Nanobody substitutions against a Bacillus regulatory protein

The starting design is a 112-residue nanobody that uses all three CDR loops and part of its framework to meet a regulatory protein from Bacillus.

Target: MPKQRPQEMDQLTDPAYYIVLTLLEPKHGYSIMQEIEDMTDDSFTIGPATLYTLLKKLLQEEIIELVNNDNPRRKVYQTTRSGQELLKKEIHRRKWMAEHGERAFQQLKGD

Starting nanobody: EVQLVESGGGLVQAGGSLRLSCVASGITLGVFPSAWYRQPPGNERDWVATIEEDTTDYADSVKGRFTVSRDNAKNTLYLQMNSLEPEDTATYYCWDDFYDIWGQGTLVTVSS

The predicted pose of the binder on its target:
Amino acid sequence: MPKQRPQEMDQLTDPAYYIVLTLLEPKHGYSIMQEIEDMTDDSFTIGPATLYTLLKKLLQEEIIELVNNDNPRRKVYQTTRSGQELLKKEIHRRKWMAEHGERAFQQLKGD
Amino acid sequence: EVQLVESGGGLVQAGGSLRLSCVASGITLGVFPSAWYRQPPGNERDWVATIEEDTTDYADSVKGRFTVSRDNAKNTLYLQMNSLEPEDTATYYCWDDFYDIWGQGTLVTVSS
Repeated sequence: MPKQRPQEMDQLTDPAYYIVLTLLEPKHGYSIMQEIEDMTDDSFTIGPATLYTLLKKLLQEEIIELVNNDNPRRKVYQTTRSGQELLKKEIHRRKWMAEHGERAFQQLKGD
Repeated sequence: EVQLVESGGGLVQAGGSLRLSCVASGITLGVFPSAWYRQPPGNERDWVATIEEDTTDYADSVKGRFTVSRDNAKNTLYLQMNSLEPEDTATYYCWDDFYDIWGQGTLVTVSS
């Protein structure tokens, strides 16, 4: 029996995390890519083809949505309320993991 | 420097055909929407046709007469215009969604 349980609905991959984060304010495709590069000092980048694929998946899962703008053919994206809740859970998960790591190294030095 | 450059416009008799080209430089045209618009003299810019991946869509006024396509090897968007009518007279612009940029336009004049 294939294991088809969708575990990714509870977590975001690193690319999806940054996309959802940048879309807390409405943006179009190139602006998303640009902001991710800016906020990570180019340590993390997403190519246009990968971005397109992820945007389609996030739209399909209703984690993000298209918003109205002056040009109805121009796609502008924004994180939904559901996407915001998922992002908050992901931020907590990553912060907790970082705290576990820091504590482990503190205990190593404290002795 | 991202740039779209249209060409292929000109004067043509009603019933004739033209093929417009839009060459991208500084970018590779991808799977995000690319489109043709037109601006008739003294009027607003009207949507004509869109291609996203391999899916095409057209304004009702041009369906069956115009065909949009994209050639990745040449980094070029095309508009094949057949059965041209005087009402098709306009400056034609290409547009790319991902970069939100326009070309400079190419003038098409269809005479009676």

Numbering runs sequentially along each chain and follows no antibody scheme. All structures and binding outcomes here are computer predictions, not measurements.

The nanobody's CDR1 and CDR2 gather around the target's helical Y52, with E52 and E53 forming salt bridges to the target's K75 and K56. In CDR3, F98 and Y99 lie against the helical surface around the target's Y30. The binder's W47, W95, D97 and D100 face a positively charged target loop made of R73, R74 and K75.

Trial 1. Q: What happens with E to R at position 52 and D to I at position 97? E52 contacts the target's Y52 and pairs with its K75, while D97 hydrogen-bonds to the K75 backbone. A: Predicted affinity falls sharply, and no reliable binding pose emerges. Two negative charges vanish beside a basic loop and a positive one arrives, a likely mismatch.

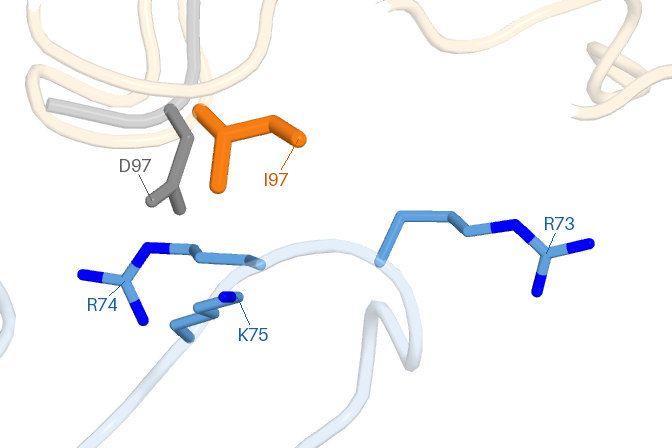
D to I at position 97, overlaid on the earlier pose near target R73, R74 and K75, with the old side chain gray, the new one orange and target residues blue. The close-ups each come from a single predicted structure, whose polar contacts are dashed; the text counts only contacts that most of the models share.

Trial 2. Q: How about T to Y at position 50, D to E at 97 and F to R at 98? T50 grazes the target's R73, D97 holds its K75, and F98 nestles among its G29, Y30, M33, P48 and L51. A: The set is computed to be strongly unfavorable, leaving the pose uncertain. Arginine seems ill suited to that largely nonpolar patch, but the three effects cannot be separated.

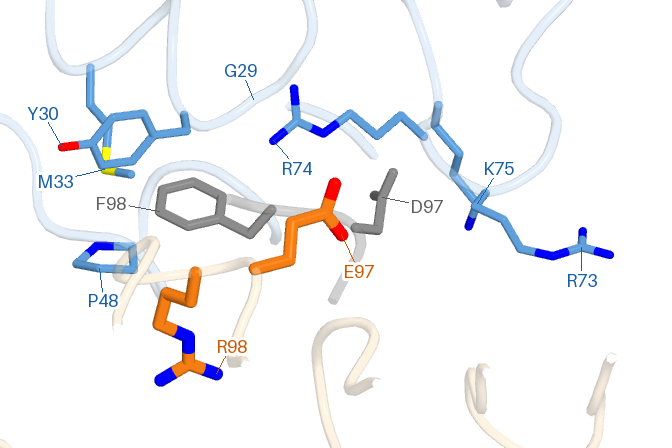
F to R at position 98 and D to E at 97, with target Y30, M33, P48 and R73 to K75.

Trial 3. Q: What comes of V to F at position 31, P to E at 33 and D to W at 97? V31 touches the target's Y52, and both P33 and D97 meet its K75. A: Together they are predicted to be highly deleterious. The model cannot place the binder with confidence. A bulky indole replacing a small hydrogen-bonding acid is one possible cause.

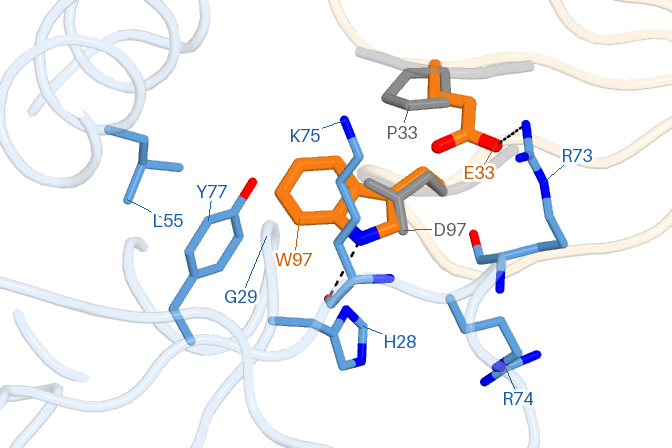
D to W at position 97 and P to E at 33, with target H28, L55 and R73 to K75.

Trial 4. Q: What do T to Q at position 50 and W to G at 95 do? T50 only brushes the target's R73, whereas W95 rests against both R73 and R74. A: Predicted affinity drops steeply, with no dependable pose. Aromatic rings make good partners for arginine and glycine offers no such surface, though Q50 may contribute too.

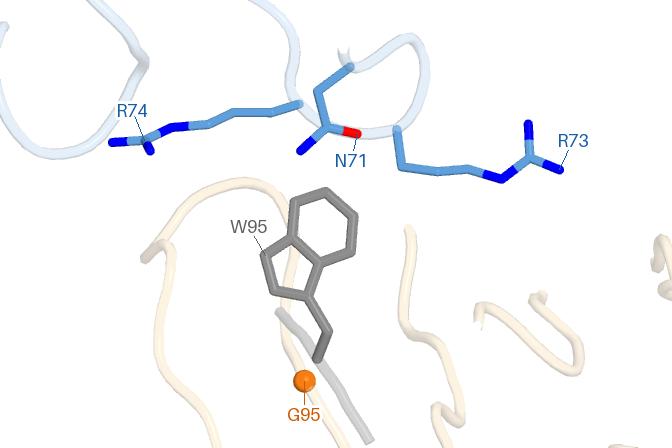
W to G at position 95, with target N71, R73 and R74.

Trial 5. Q: How does D to K at position 100 fare? D100 forms a salt bridge with the target's R74. A: This lone substitution is computed to be very unfavorable, and the complex is no longer well defined. Reversing the charge probably turns attraction to R74 into repulsion.

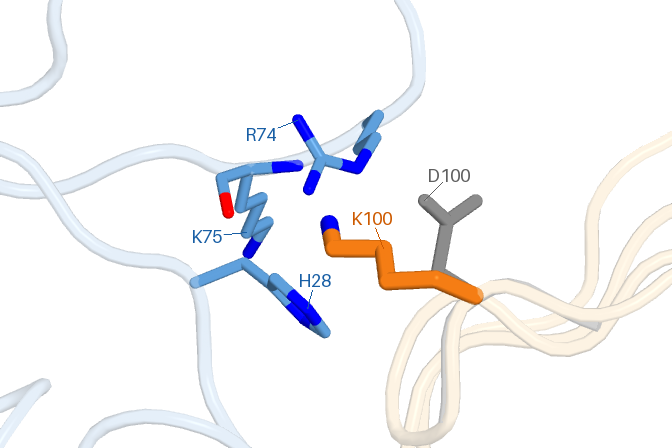
D to K at position 100, overlaid on the earlier pose near target H28, R74 and K75.

Trial 6. Q: What about Y to W at position 99? Y99 leans on the target's Y30. A: Predicted affinity falls. W99 keeps the Y30 contact and also reaches the target's M33, so the contacts do not explain the loss. Touching more of the target is no guarantee of a better design.

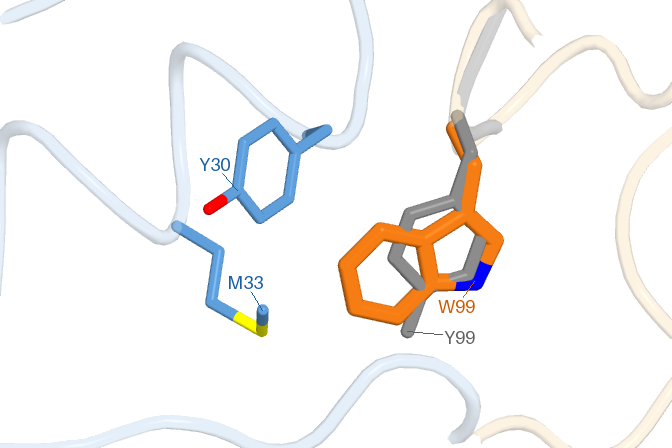
Y to W at position 99, with target Y30 and M33.

Trial 7. Q: What follows from D to N at position 97? The aspartate lies against the target's K75 and hydrogen-bonds to its backbone. A: The swap is predicted to be severely deleterious, and no trustworthy pose remains. Asparagine is nearly the same shape but neutral, which suggests that the carboxylate matters, through its charge or its way of accepting hydrogen bonds.

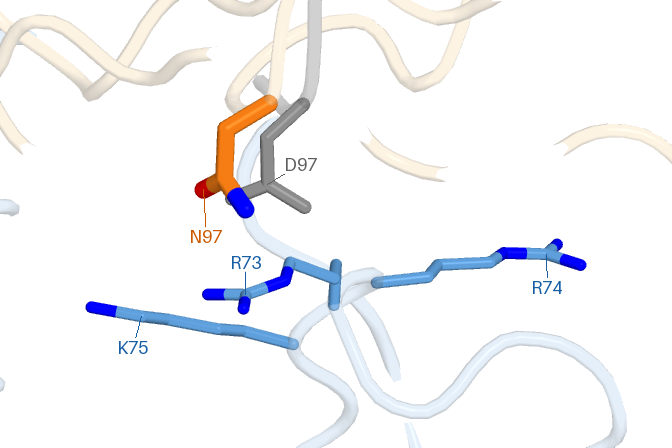
D to N at position 97, with target R73, R74 and K75.

Trial 8. Q: What is the effect of F to S at position 32 with F to M at 98? F32 contacts the target's L51, Y52 and L55, and F98 fills the patch by its Y30 and P48. A: Predicted affinity falls a long way, and the binder's placement becomes unclear. Losing both rings probably strips away much of the hydrophobic contact, though either loss might suffice.

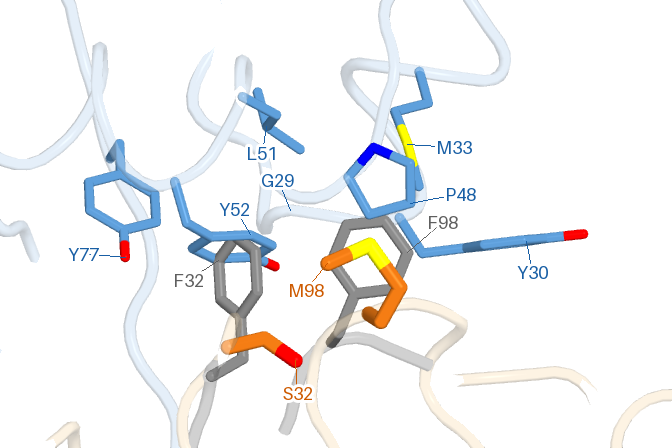
F to M at position 98 and F to S at 32, with target Y30, M33, P48, L51 and Y52.

Trial 9. Q: And D to P at position 97, where the aspartate bonds to the backbone of the target's K75? A: This is computed to be strongly unfavorable, without a convincing pose. Proline has no carboxylate to make that bond, and its rigid ring may also distort CDR3.

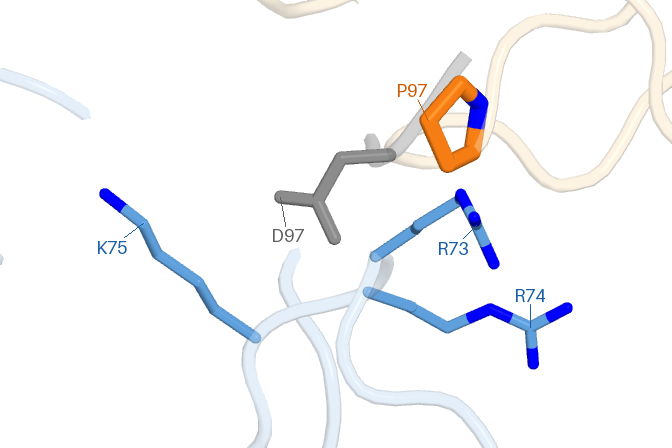
D to P at position 97, with target R73, R74 and K75.

Trial 10. Q: What happens with V to R at position 31, P to Q at 33 and E to D at 53? V31 touches the target's Y52 and P33 its K75, while E53 hydrogen-bonds to Y52 and pairs with the target's K56. A: Predicted affinity rises, and this becomes the running best. R31 stays against Y52, Q33 hydrogen-bonds to the target's R73 backbone, and D97 gains contact with R74. Meanwhile D53 only skims Y52, and the binder's E52 loses its hydrogen bond to that tyrosine. The new backbone bond may outweigh these losses, but no substitution is tested alone.

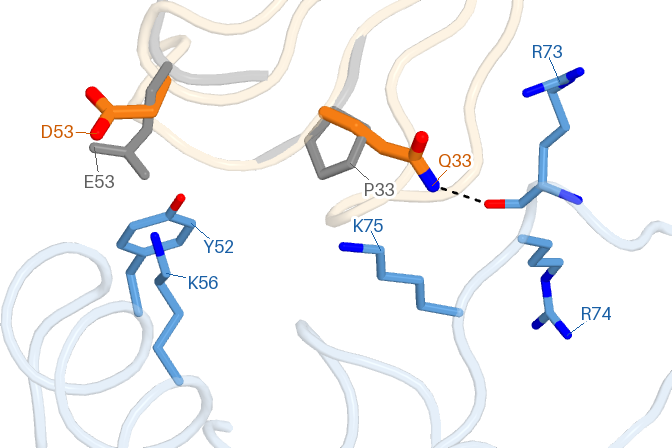
E to D at position 53 and P to Q at 33, with target Y52, K56 and R73 to K75.

Trial 11. Q: How do R to I at position 31 and D to W at 97 fare? R31 lies against the target's Y52, and D97 now contacts its R74 as well as the K75 backbone. A: The pair is predicted to be highly deleterious, and no clear pose is found. Losing the aspartate is the likelier cause, given trials 7 and 9.

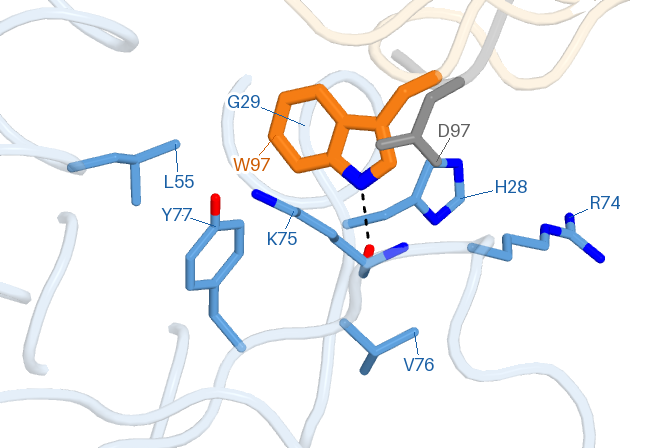
D to W at position 97, with target H28, G29, L55, R74 and K75.

Trial 12. Q: What does D to S at position 97 do to the site beside the target's R74 and the K75 backbone? A: Predicted affinity plunges, leaving no reliable pose. Serine can hydrogen-bond but is shorter and uncharged, so being small and polar is apparently not enough.

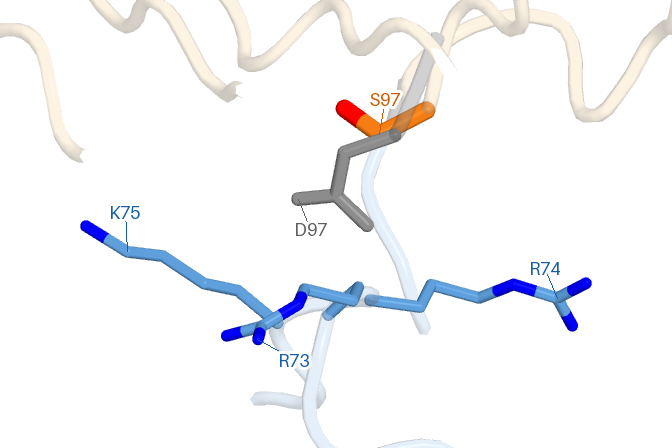
D to S at position 97, with target R73, R74 and K75.

Trial 13. Q: What about R to L at position 31, F to I at 32 and E to V at 52? All three touch the target's Y52, with F32 also reaching its L51 and L55, and E52 pairing with its K75. A: The combination is computed to be very unfavorable, and the pose is unresolved. These aliphatic side chains give up both an aromatic ring and a salt bridge, either of which could matter.

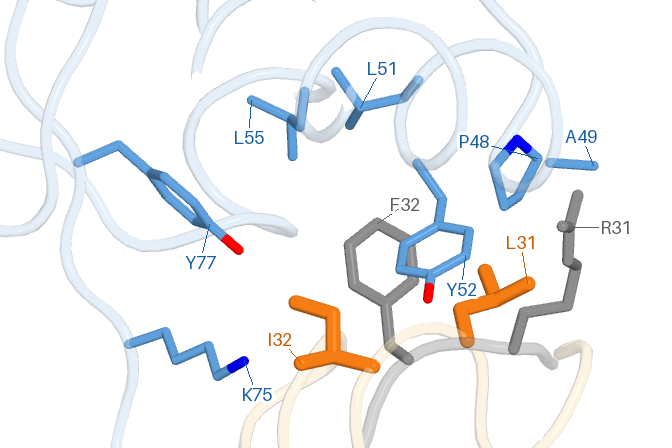
F to I at position 32 and R to L at 31, with target P48, L51, Y52, L55 and K75.

Trial 14. Q: What comes of R to D at position 31 and D to G at 54? R31 rests on the target's Y52, while D54 has no lasting target contact. A: The pair is predicted to be beneficial and is carried forward. D31 hydrogen-bonds to Y52 through its backbone, and the binder's E52 and D53 also gain hydrogen bonds to that tyrosine. F32 shifts from the target's L51 and L55 toward its P48. G54 makes no steady contact either, so the gain may come from the loops settling differently, with neither substitution clearly responsible.

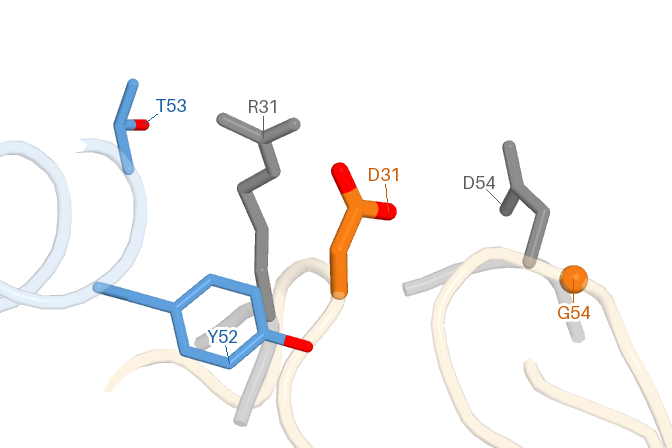
R to D at position 31 and D to G at 54, with target Y52 and T53.

Trial 15. Q: What do F to K at position 32 and Y to W at 99 do? F32 now meets the target's P48, A49 and Y52, and Y99 its Y30 and P48. A: Predicted affinity falls heavily, with no credible pose. W99 alone was a milder setback in an earlier design, so a charged lysine on this nonpolar surface probably adds to the harm.

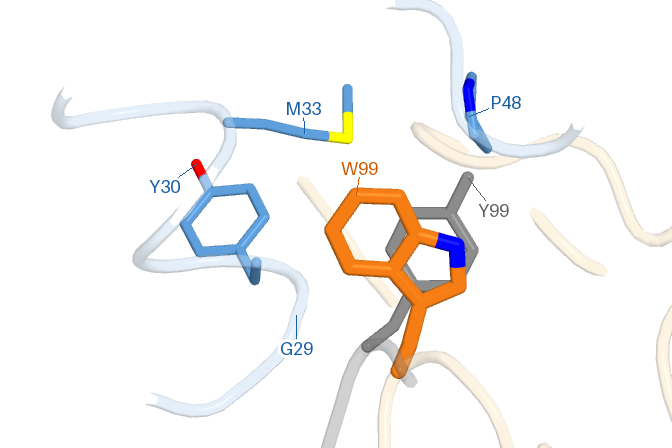
Y to W at position 99, with target G29, Y30, M33 and P48.

Trial 16. Q: How does D to W at position 53 fare? In the running best, D53 hydrogen-bonds to the target's Y52 and forms a salt bridge with its K56. A: The substitution is computed to be favorable and is kept. W53 spreads across the target's Y52, T53 and K56. The binder's Q33 gains a backbone hydrogen bond to Y52 and F98 now reaches it too, while D31 loses its bond there and Y99 leaves the target's P48. Broad contact with the helix seems to be worth more than the salt bridge.

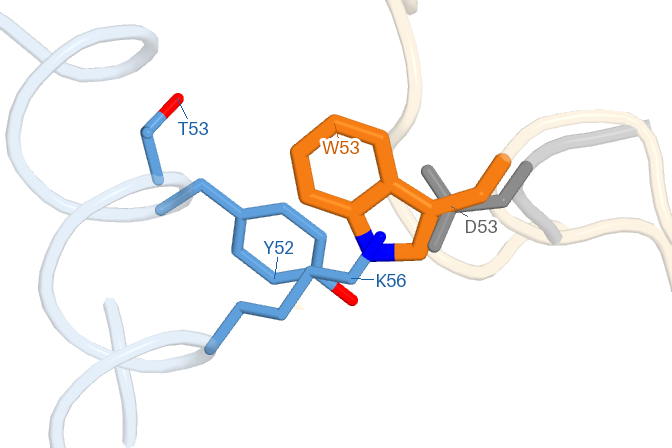
D to W at position 53, with target Y52, T53 and K56.

Trial 17. Q: What is the effect of F to R at position 98 by itself? The ring sits among the target's G29, Y30, M33, P48, L51 and Y52, and its backbone bonds to the target's H28 and Y30. A: It is predicted to be severely deleterious, and the model finds no firm pose. Burying a charge in this mostly hydrophobic pocket is likely costly.

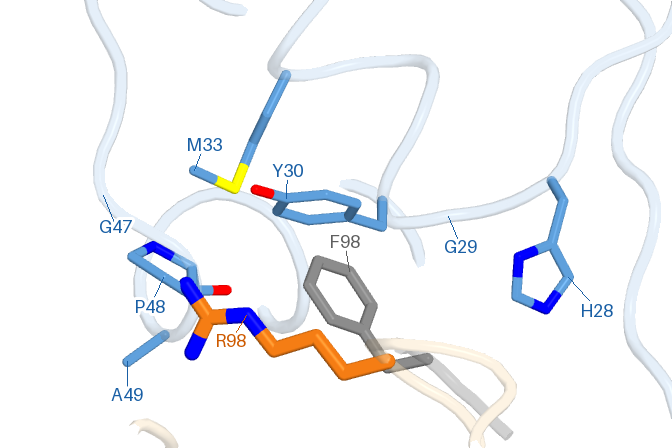
F to R at position 98, overlaid on the earlier pose near target H28, Y30, M33 and P48.

Trial 18. Q: What happens with Q to P at position 33, S to T at 34 and W to E at 53? Q33 bonds to the target's Y52 and R73 backbone, S34 has no steady contact, and W53 covers the target's Y52, T53 and K56. A: Predicted affinity drops sharply. P33 touches Y52 without either hydrogen bond, T34 stays uninvolved, and E53 forms a salt bridge with K56. The binder's D97 also loses its contacts with the target's H28 and R74. The salt bridge apparently cannot make up for the combined losses.

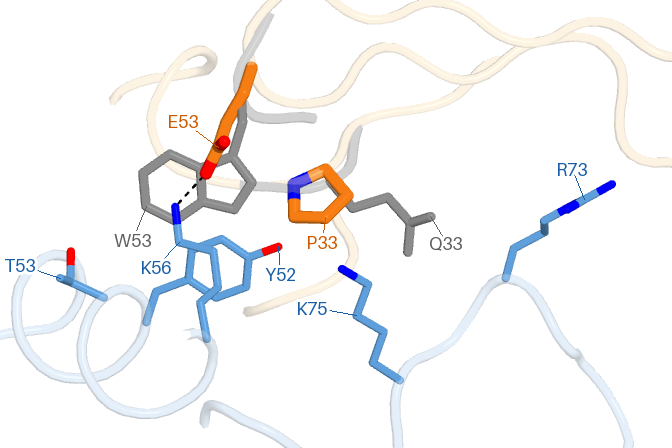
W to E at position 53 and Q to P at 33, with target Y52, T53, K56, R73 and K75.

Trial 19. Q: What about F to Q at position 98, where the ring fills the pocket lined by the target's Y30, M33, P48 and L51? A: This is computed to be strongly unfavorable, and the pose is in doubt. Neutral glutamine fares badly just as arginine did, suggesting that the pocket needs a large nonpolar surface.

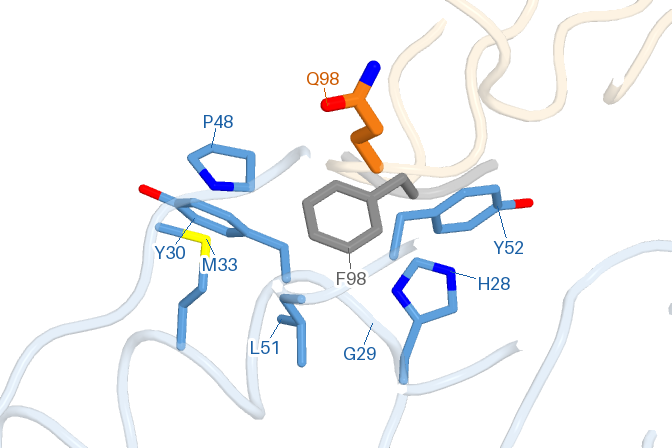
F to Q at position 98, overlaid on the earlier pose near target Y30, M33, P48, L51 and Y52.

The best design overall comes from trial 16. It carries D31, Q33, W53 and G54, has a confidently modelled interface, and is predicted to bind far better than the start.

Final nanobody: EVQLVESGGGLVQAGGSLRLSCVASGITLGDFQSAWYRQPPGNERDWVATIEWGTTDYADSVKGRFTVSRDNAKNTLYLQMNSLEPEDTATYYCWDDFYDIWGQGTLVTVSS

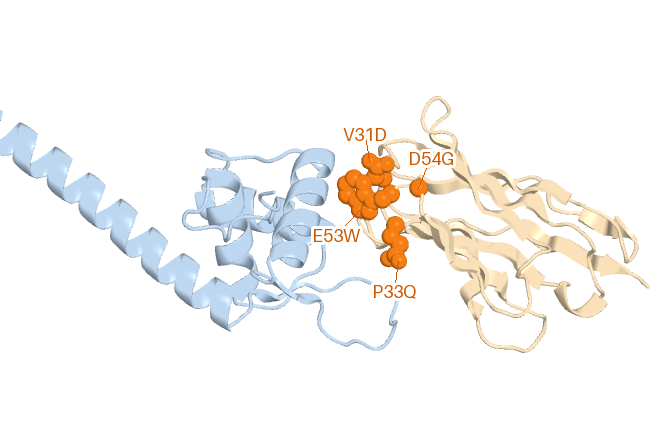
The final complex, with the target pale blue, the binder pale orange and side chains that differ from the start as orange spheres.

So what does this target want? Along its helices, the predictions favor aromatic binder residues: F98 in the pocket by the target's Y30, M33 and P48, W53 across its Y52, T53 and K56, and tyrosine over tryptophan at position 99. F32 probably belongs with them, though it was only changed alongside other residues.

At the target's basic loop, the predictions favor acids, most clearly the binder's D97 at the K75 backbone and D100 opposite R74. With less direct evidence, they support keeping the binder's E52 near K75, W95 against the arginines and Q33 bonded to the R73 backbone. They argue against replacing the aspartate at 97, even with asparagine, putting positive charge opposite the loop, or placing a polar side chain at 98.